Nanobody recognition of the UPF0122 protein DEW35_01085

The target was UPF0122 protein DEW35_01085 from an Oscillospiraceae bacterium: MAEKNLLLGSLNDVYGEFLSDKQRRIVSAYYDEDLSLAEIAENENITRQAVLDLIKRASAKLNGLEKKYGYLDKFLSLKALSEKVKSGDKTALRKMLDIIDDI

The starting nanobody, numbered sequentially along its chain, was: EVQLQASGGGLVQAGGSLRLSCAASGSTSSILVMAWYRQSPGKERELVAKSIEEITEYADSVKGRFTISNDAAKNTVDLQMNSLKPEDTAVYYCNAGDSIFAGEEGSEDSVWGQGTQVTVSS

Predicted starting complex, target first:
Amino acid sequence: MAEKNLLLGSLNDVYGEFLSDKQRRIVSAYYDEDLSLAEIAENENITRQAVLDLIKRASAKLNGLEKKYGYLDKFLSLKALSEKVKSGDKTALRKMLDIIDDI
Amino acid sequence: EVQLQASGGGLVQAGGSLRLSCAASGSTSSILVMAWYRQSPGKERELVAKSIEEITEYADSVKGRFTISNDAAKNTVDLQMNSLKPEDTAVYYCNAGDSIFAGEEGSEDSVWGQGTQVTVSS
Repeated sequence: MAEKNLLLGSLNDVYGEFLSDKQRRIVSAYYDEDLSLAEIAENENITRQAVLDLIKRASAKLNGLEKKYGYLDKFLSLKALSEKVKSGDKTALRKMLDIIDDI
Repeated sequence: EVQLQASGGGLVQAGGSLRLSCAASGSTSSILVMAWYRQSPGKERELVAKSIEEITEYADSVKGRFTISNDAAKNTVDLQMNSLKPEDTAVYYCNAGDSIFAGEEGSEDSVWGQGTQVTVSS
């Protein structure tokens, strides 16, 4: 299990097509590859402040998309409930069906 | 419906360790998120660590020192706190909800446990 913050990386996986290629790449470098701001700035040939500003803008957009559409929340909920269904939890099955109907 | 019972707080010297534990009971089928928050006097409550399935998220101030872990069979989430500092002194609250946004300001869809005091002396 990874101890790093992966939520923004997961949001980038779901919604990254709504970001510029540069934003998507830099978010992945920071959250998935765990690169420092200084390392990203060197790789992209921009300032550390520009990297930070870009990450903040991209993160705000990713969070906004998830608040509007909720697809990561739904995917994670379905994953968690499916394990409970495998063990016979009929309440979990009903909850899964309710989530699917909301898509 | 869901009840949370937190334990493990106490007094510890700087550099020491504590393990907090939070157990969920009741209607636990819809729990997606379990998290630890803390609140120091005069400050707003802040996220310490969040566990969403196998995804973890940590406050910058605790990365590398604290570890969140969950046990789905026991419906528990633990917070192992190492290399404690006086600034970690706070009341720690566990939170559980059915949304990745559970516990955030304005959210009414999650459940809070009773606080447990952690005091780190210098």

All structures and outcomes described here were predicted by computation, and none was measured.

The first design made the changes I55→F + T56→V + Y58→L in the binder's CDR2. I55 had rested against target L6, L7 and L76, T56 had grazed target E3 through L6, and Y58 had leaned on target E3. The design ranked about level with the start, which remained the parent. F55 kept only target L6 and L7, L58 hardly reached target E3, and binder E53 lost a hydrogen bond to the backbone of target A80. These thinner contacts did not explain the unchanged rank.

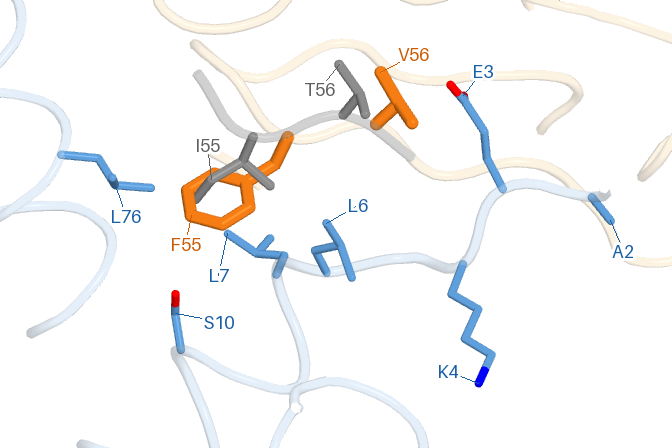
I55→F and T56→V, with old side chains in gray, new ones in orange, and target residues including E3, L6, L7 and L76 in blue. In every panel, a dashed line is a polar contact in that particular model; the description keeps to bonds found in a majority of the models.

Next came I55→L + T56→I + F101→W, revisiting two of those positions and enlarging a CDR3 ring that had lain against target E66 and K67. The result was a predicted loss. No reliable binding pose emerged, so the cause could not be traced.

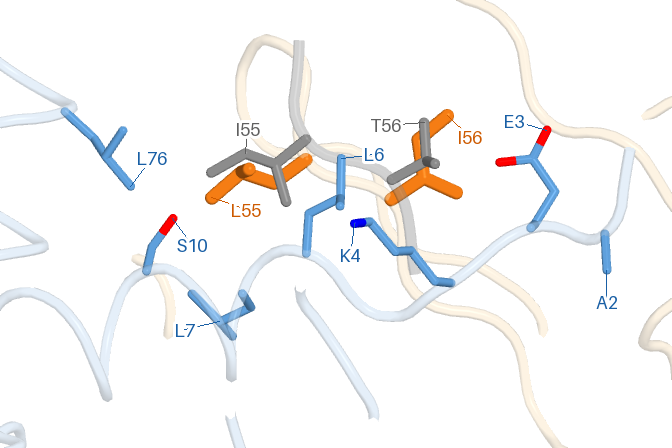
I55→L and T56→I near target E3, L6, L7 and L76.

T28→E + S29→E + S30→D + E57→L mostly concerned CDR1. The backbones of T28 and S29 had hydrogen-bonded to target K84, S29 had also bonded to target D89, both serines had touched target K95, and E57 had met target N5. This design ranked lower and could not be placed with confidence. Despite the nearby lysines, a carboxylate at position 29 may have been repelled by target D89.

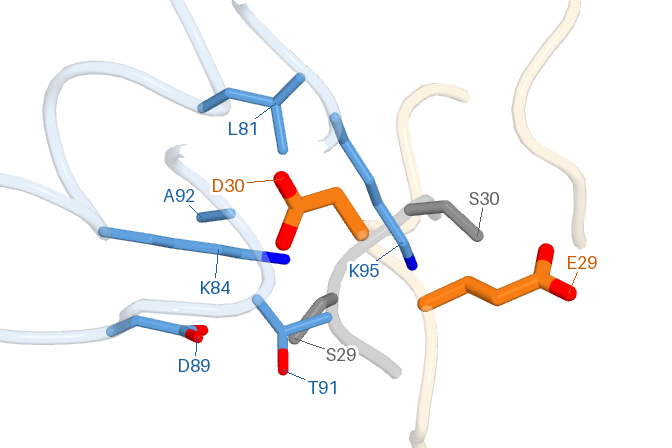
S29→E and S30→D, laid onto the parent's pose, with target K84, D89 and K95.

In E53→L + T56→A + Y58→L + F101→W, the outgoing glutamate had touched target A80 and bonded to its backbone. T56 and Y58 had lain by target E3, and F101 on target E66 and K67. The modelled interaction got stronger, and this design became the parent. L53 contacted target L76 and A80, W101 kept the old ring's partners, and A56 and L58 made only glancing contact. A nonpolar residue on a nonpolar patch and a broader ring were both plausible contributors.

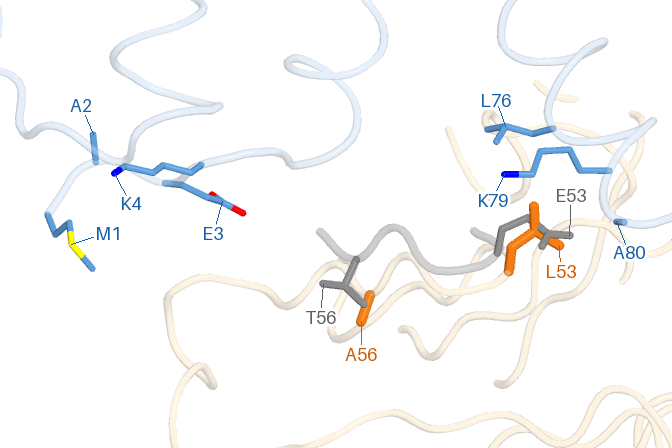
E53→L and T56→A with target E3, L76, K79 and A80.

The following design carried S30→G + L53→Y + I55→L. S30 had rested on target K95, L53 on target L76 and A80, and I55 on target L6 and L7. It brought a predicted gain, and all three changes were kept. Y53 lay against target K79 and A80, while G30 and L55 only brushed the surface. The ring may have suited the lysine's hydrocarbon stem, although its effect was not isolated.

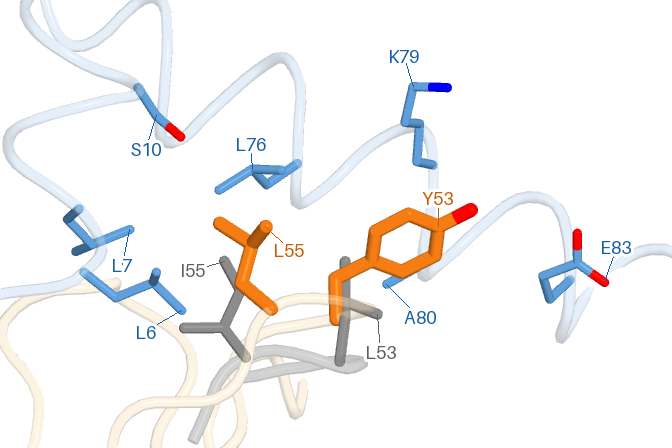
L53→Y and I55→L with target L6, L7, L76, K79 and A80.

S29→D + I31→F + L32→R replaced the serine bonded to target K84 and D89, an isoleucine that skimmed target K84, and a leucine seated on target L76. The set was predicted to destabilize the complex greatly, leaving no dependable pose. An acid facing an aspartate and a charge facing a leucine were both likely liabilities.

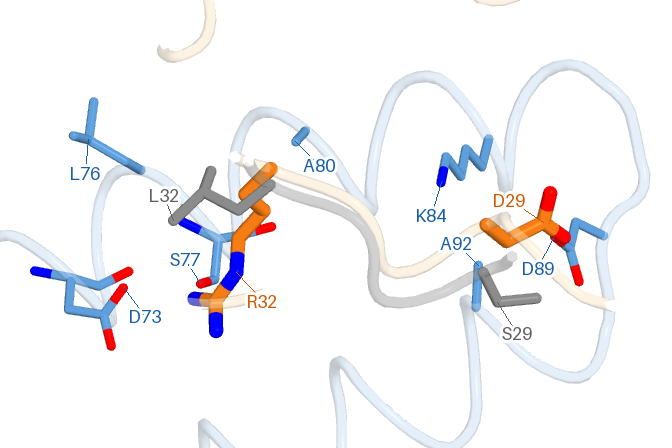
S29→D and L32→R, laid onto the parent's pose, with target L76, K84 and D89.

A56→P + E57→Q + E105→P + E108→T spanned two loops. A56 had grazed target L6, E57 had pressed against it, and the two CDR3 glutamates had lacked a lasting partner. The design ranked below the parent. P56 lost steady contact, Q57 only brushed target L7, and P105 and T108 stayed unengaged. Proline, which is rigid and has no amide hydrogen, may have drawn CDR2 away from the target.

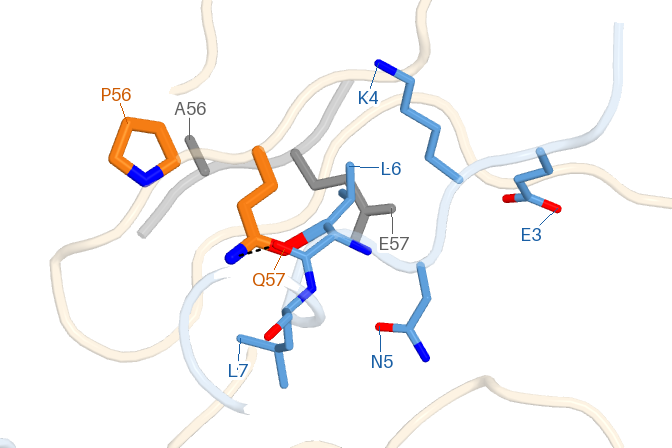
E57→Q and A56→P beside target E3 through L7.

G30→S + A56→I + D98→N + S110→D altered lightly engaged positions. G30 had skimmed target L81, K84 and K95, A56 target L6, and D98 target D73 and S77, while S110 had made no regular contact. A large predicted loss followed, with no trustworthy pose. Such faint contacts did not explain it, though loop shape may have mattered.

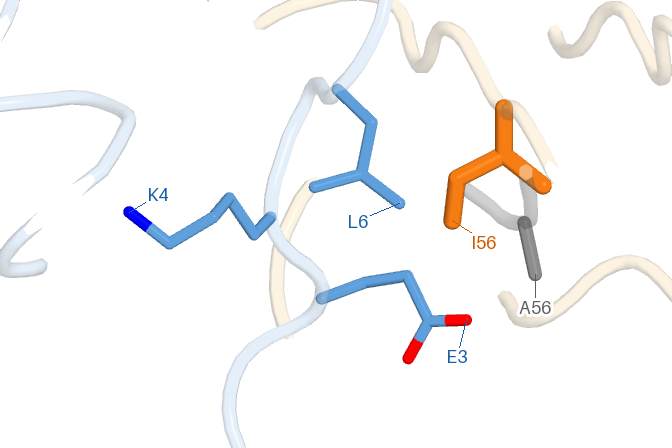
A56→I with target E3, K4 and L6.

Y53→D + A56→K + W101→Y exchanged the ring on target K79 and A80, the alanine near target L6, and the indole on target N63, E66 and K67. The modelled interaction got much weaker, and the binder's placement became uncertain. Reducing aromatic surface at two separate patches was a plausible cause.

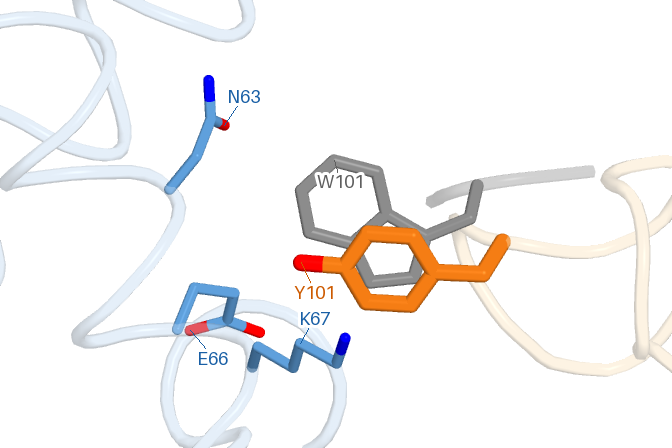
W101→Y with target N63, E66 and K67.

Before A56→I + S99→N + E105→P, the alanine had scarcely reached target L6, the serine had grazed target D73, and the glutamate had held no steady contact. This design ranked higher and became the parent. I56 rested on target E3 and formed a backbone-to-backbone hydrogen bond with target L6, while N99 and P105 added no contacts. A β-branched residue may have favored an extended backbone suited to that pairing. I56 had also appeared in two losing designs, so any benefit depended on the accompanying residues.

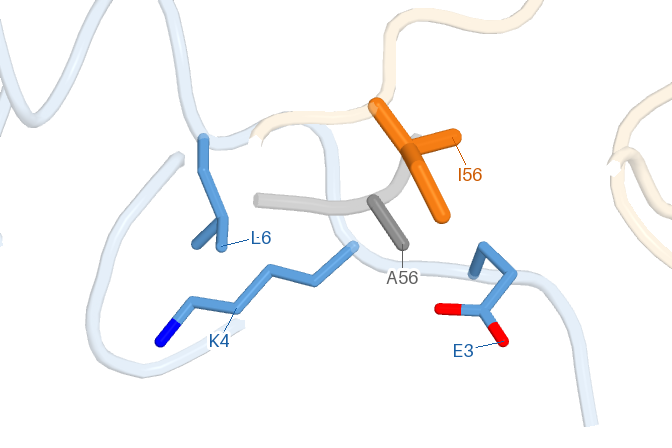
A56→I beside target E3, K4 and L6.

The next changes were T28→S + Y53→F + I56→K + N99→R. T28 had bonded to target K84, Y53 had covered target K79 and A80, I56 had paired with target L6, and N99 had brushed target D73. Together they were predicted to destabilize the complex. S28 kept its bond, F53 added target E83, R99 formed a salt bridge with target D73, and binder I31 and N75 gained hydrogen bonds to target K84. However, K56 lost the backbone pairing and W101 left target E66 and K67, which apparently outweighed the additions.

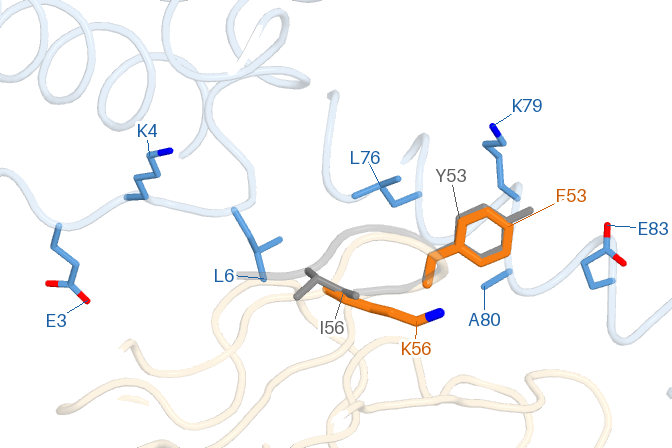
Y53→F and I56→K with target E3, L6, K79, A80 and E83.

L32→P + Y53→H + L58→P + I100→A reached all three loops. L32 had contacted target L76, Y53 target K79 and A80, and L58 target E3. I100 had lain on target E66 and D73, with its backbone bonded to the latter. The design ranked far lower and had no credible pose. It probably gave up too much nonpolar surface, and the prolines may have distorted the backbone.

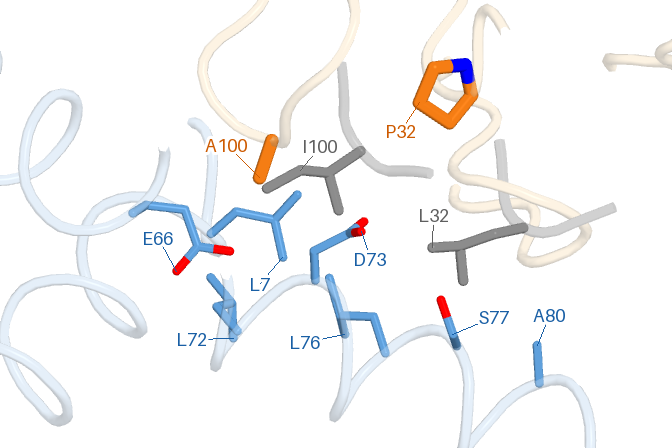
I100→A and L32→P with target L7, E66, D73 and L76.

T28→E + S29→D + L58→K put charges where T28 and S29 had bonded to target K84, S29 to target D89, and L58 had met target E3. The predicted loss was large, and no pose was well defined. Every design with an acid at position 29 had fared poorly, consistent with repulsion by target D89.

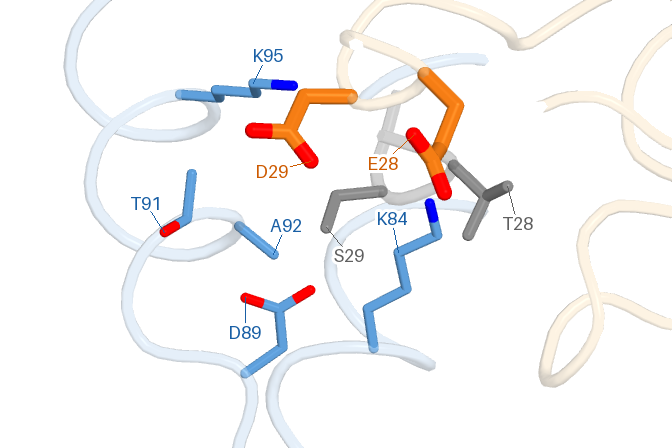
S29→D and T28→E with target K84, D89 and K95.

S29→T + L55→F + N99→G involved the same serine, a leucine now settled against target L6, L7 and L76, and the asparagine near target D73. The modelled interaction got weaker. T29 preserved the hydrogen bonds and added target A92, but F55 lost target L6, and binder I100 lost its backbone bond to target D73. A flexible glycine beside I100 may have loosened that part of CDR3.

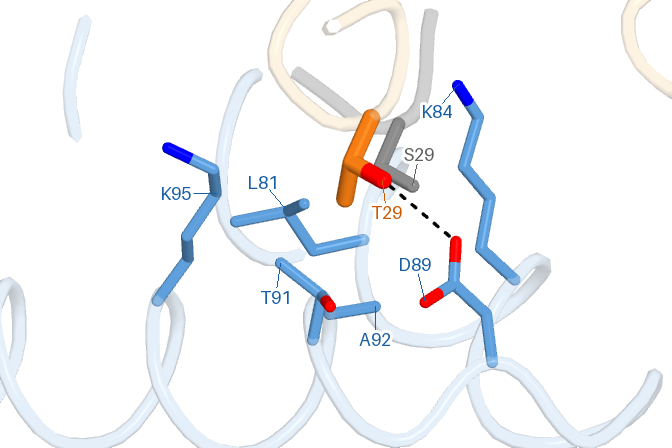
S29→T with target K84, D89, T91, A92 and K95.

S29→T + N99→E + I100→K combined that threonine with charges at two positions that had faced target D73, I100 also touching target E66. These changes were predicted to destabilize the complex severely, and the new contacts could not be assigned. E99 may have been repelled by target D73, and lysine may have been a poor substitute for isoleucine's compact shape, even between two acids.

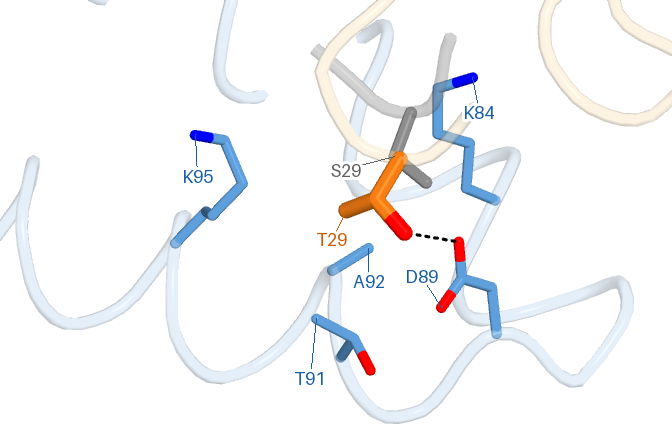
S29→T near target K84, D89 and K95.

In I52→V + E57→G + S107→D + E108→T, the old I52 had touched target L7 and E57 target N5, while the CDR3 pair had lacked steady partners. The set was predicted to stabilize the complex and was carried forward. V52 contacted both target L6 and L7, G57 grazed target L6, and D107 and T108 remained unengaged. Elsewhere, binder K50 settled on target L6 and framework N75 bonded to target K84. Smaller CDR2 side chains may have let the loop fit more closely around the target's leucines.

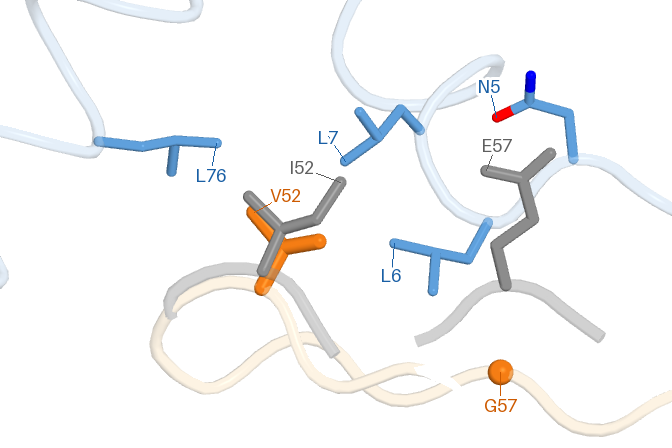
I52→V and E57→G with target N5, L6, L7 and L76.

G30→S + Y53→F + N99→S replaced a glycine that had skimmed target L81 and K95, the tyrosine on target K79 and A80, and the asparagine by target D73. The design ranked far below its parent. Yet S30 gained a hydrogen bond to target K95, F53 added target E83, and S99 still brushed target D73, so the contacts did not account for the result. G30→S and Y53→F had each appeared in an earlier loss, but neither was tested alone.

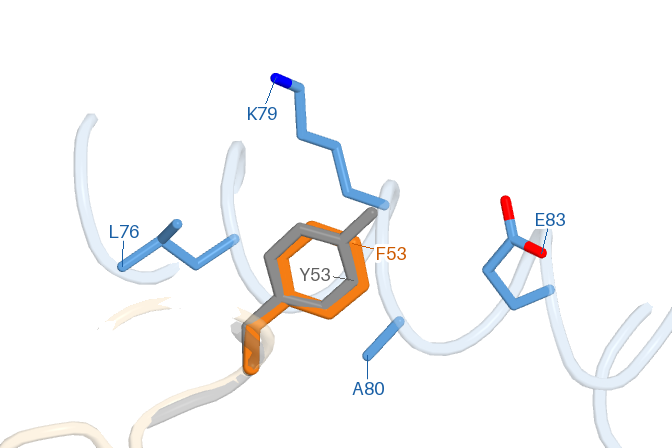
Y53→F with target L76, K79, A80 and E83.

The best design was therefore the one that introduced V52 and G57. It ranked far above the start, had a confidently predicted interface, and carried S30→G + I52→V + E53→Y + I55→L + T56→I + E57→G + Y58→L + S99→N + F101→W + E105→P + S107→D + E108→T.

Its sequence was: EVQLQASGGGLVQAGGSLRLSCAASGSTSGILVMAWYRQSPGKERELVAKSVYELIGLADSVKGRFTISNDAAKNTVDLQMNSLKPEDTAVYYCNAGDNIWAGEPGDTDSVWGQGTQVTVSS

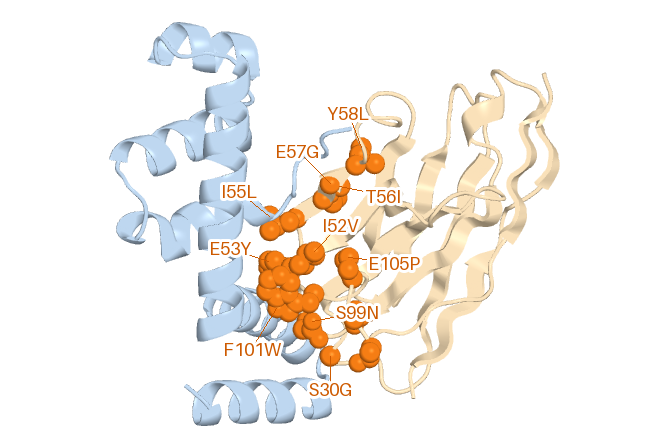
The whole final complex, with the target in pale blue, the binder in pale orange, and side chains that differ from the start as orange spheres.

The predictions favored a binder that engaged this target with all three loops. In CDR1, that meant backbone bonds from positions 28 and 29 to target K84, a small hydroxyl side chain at 29 for target D89, glycine at 30, and leucine at 32 for target L76. In CDR2, it meant aliphatic residues at 52 and 55 around target L6, L7 and L76, tyrosine at 53 over target K79 and A80, isoleucine at 56 and glycine at 57. In CDR3, it meant I100 against target L7, E66 and D73, with its backbone bond intact, and the broad ring of W101 over target E66 and K67. Binder K50 and N75 added support.

The predictions disfavored designs with acids at binder positions 28 to 30, charges at 32, 53, 56, 99 or 100, or prolines at 32, 56 or 58. An added salt bridge or hydrogen bond did not ensure a predicted gain. Because the changes always came in groups, each single-position preference remained an inference.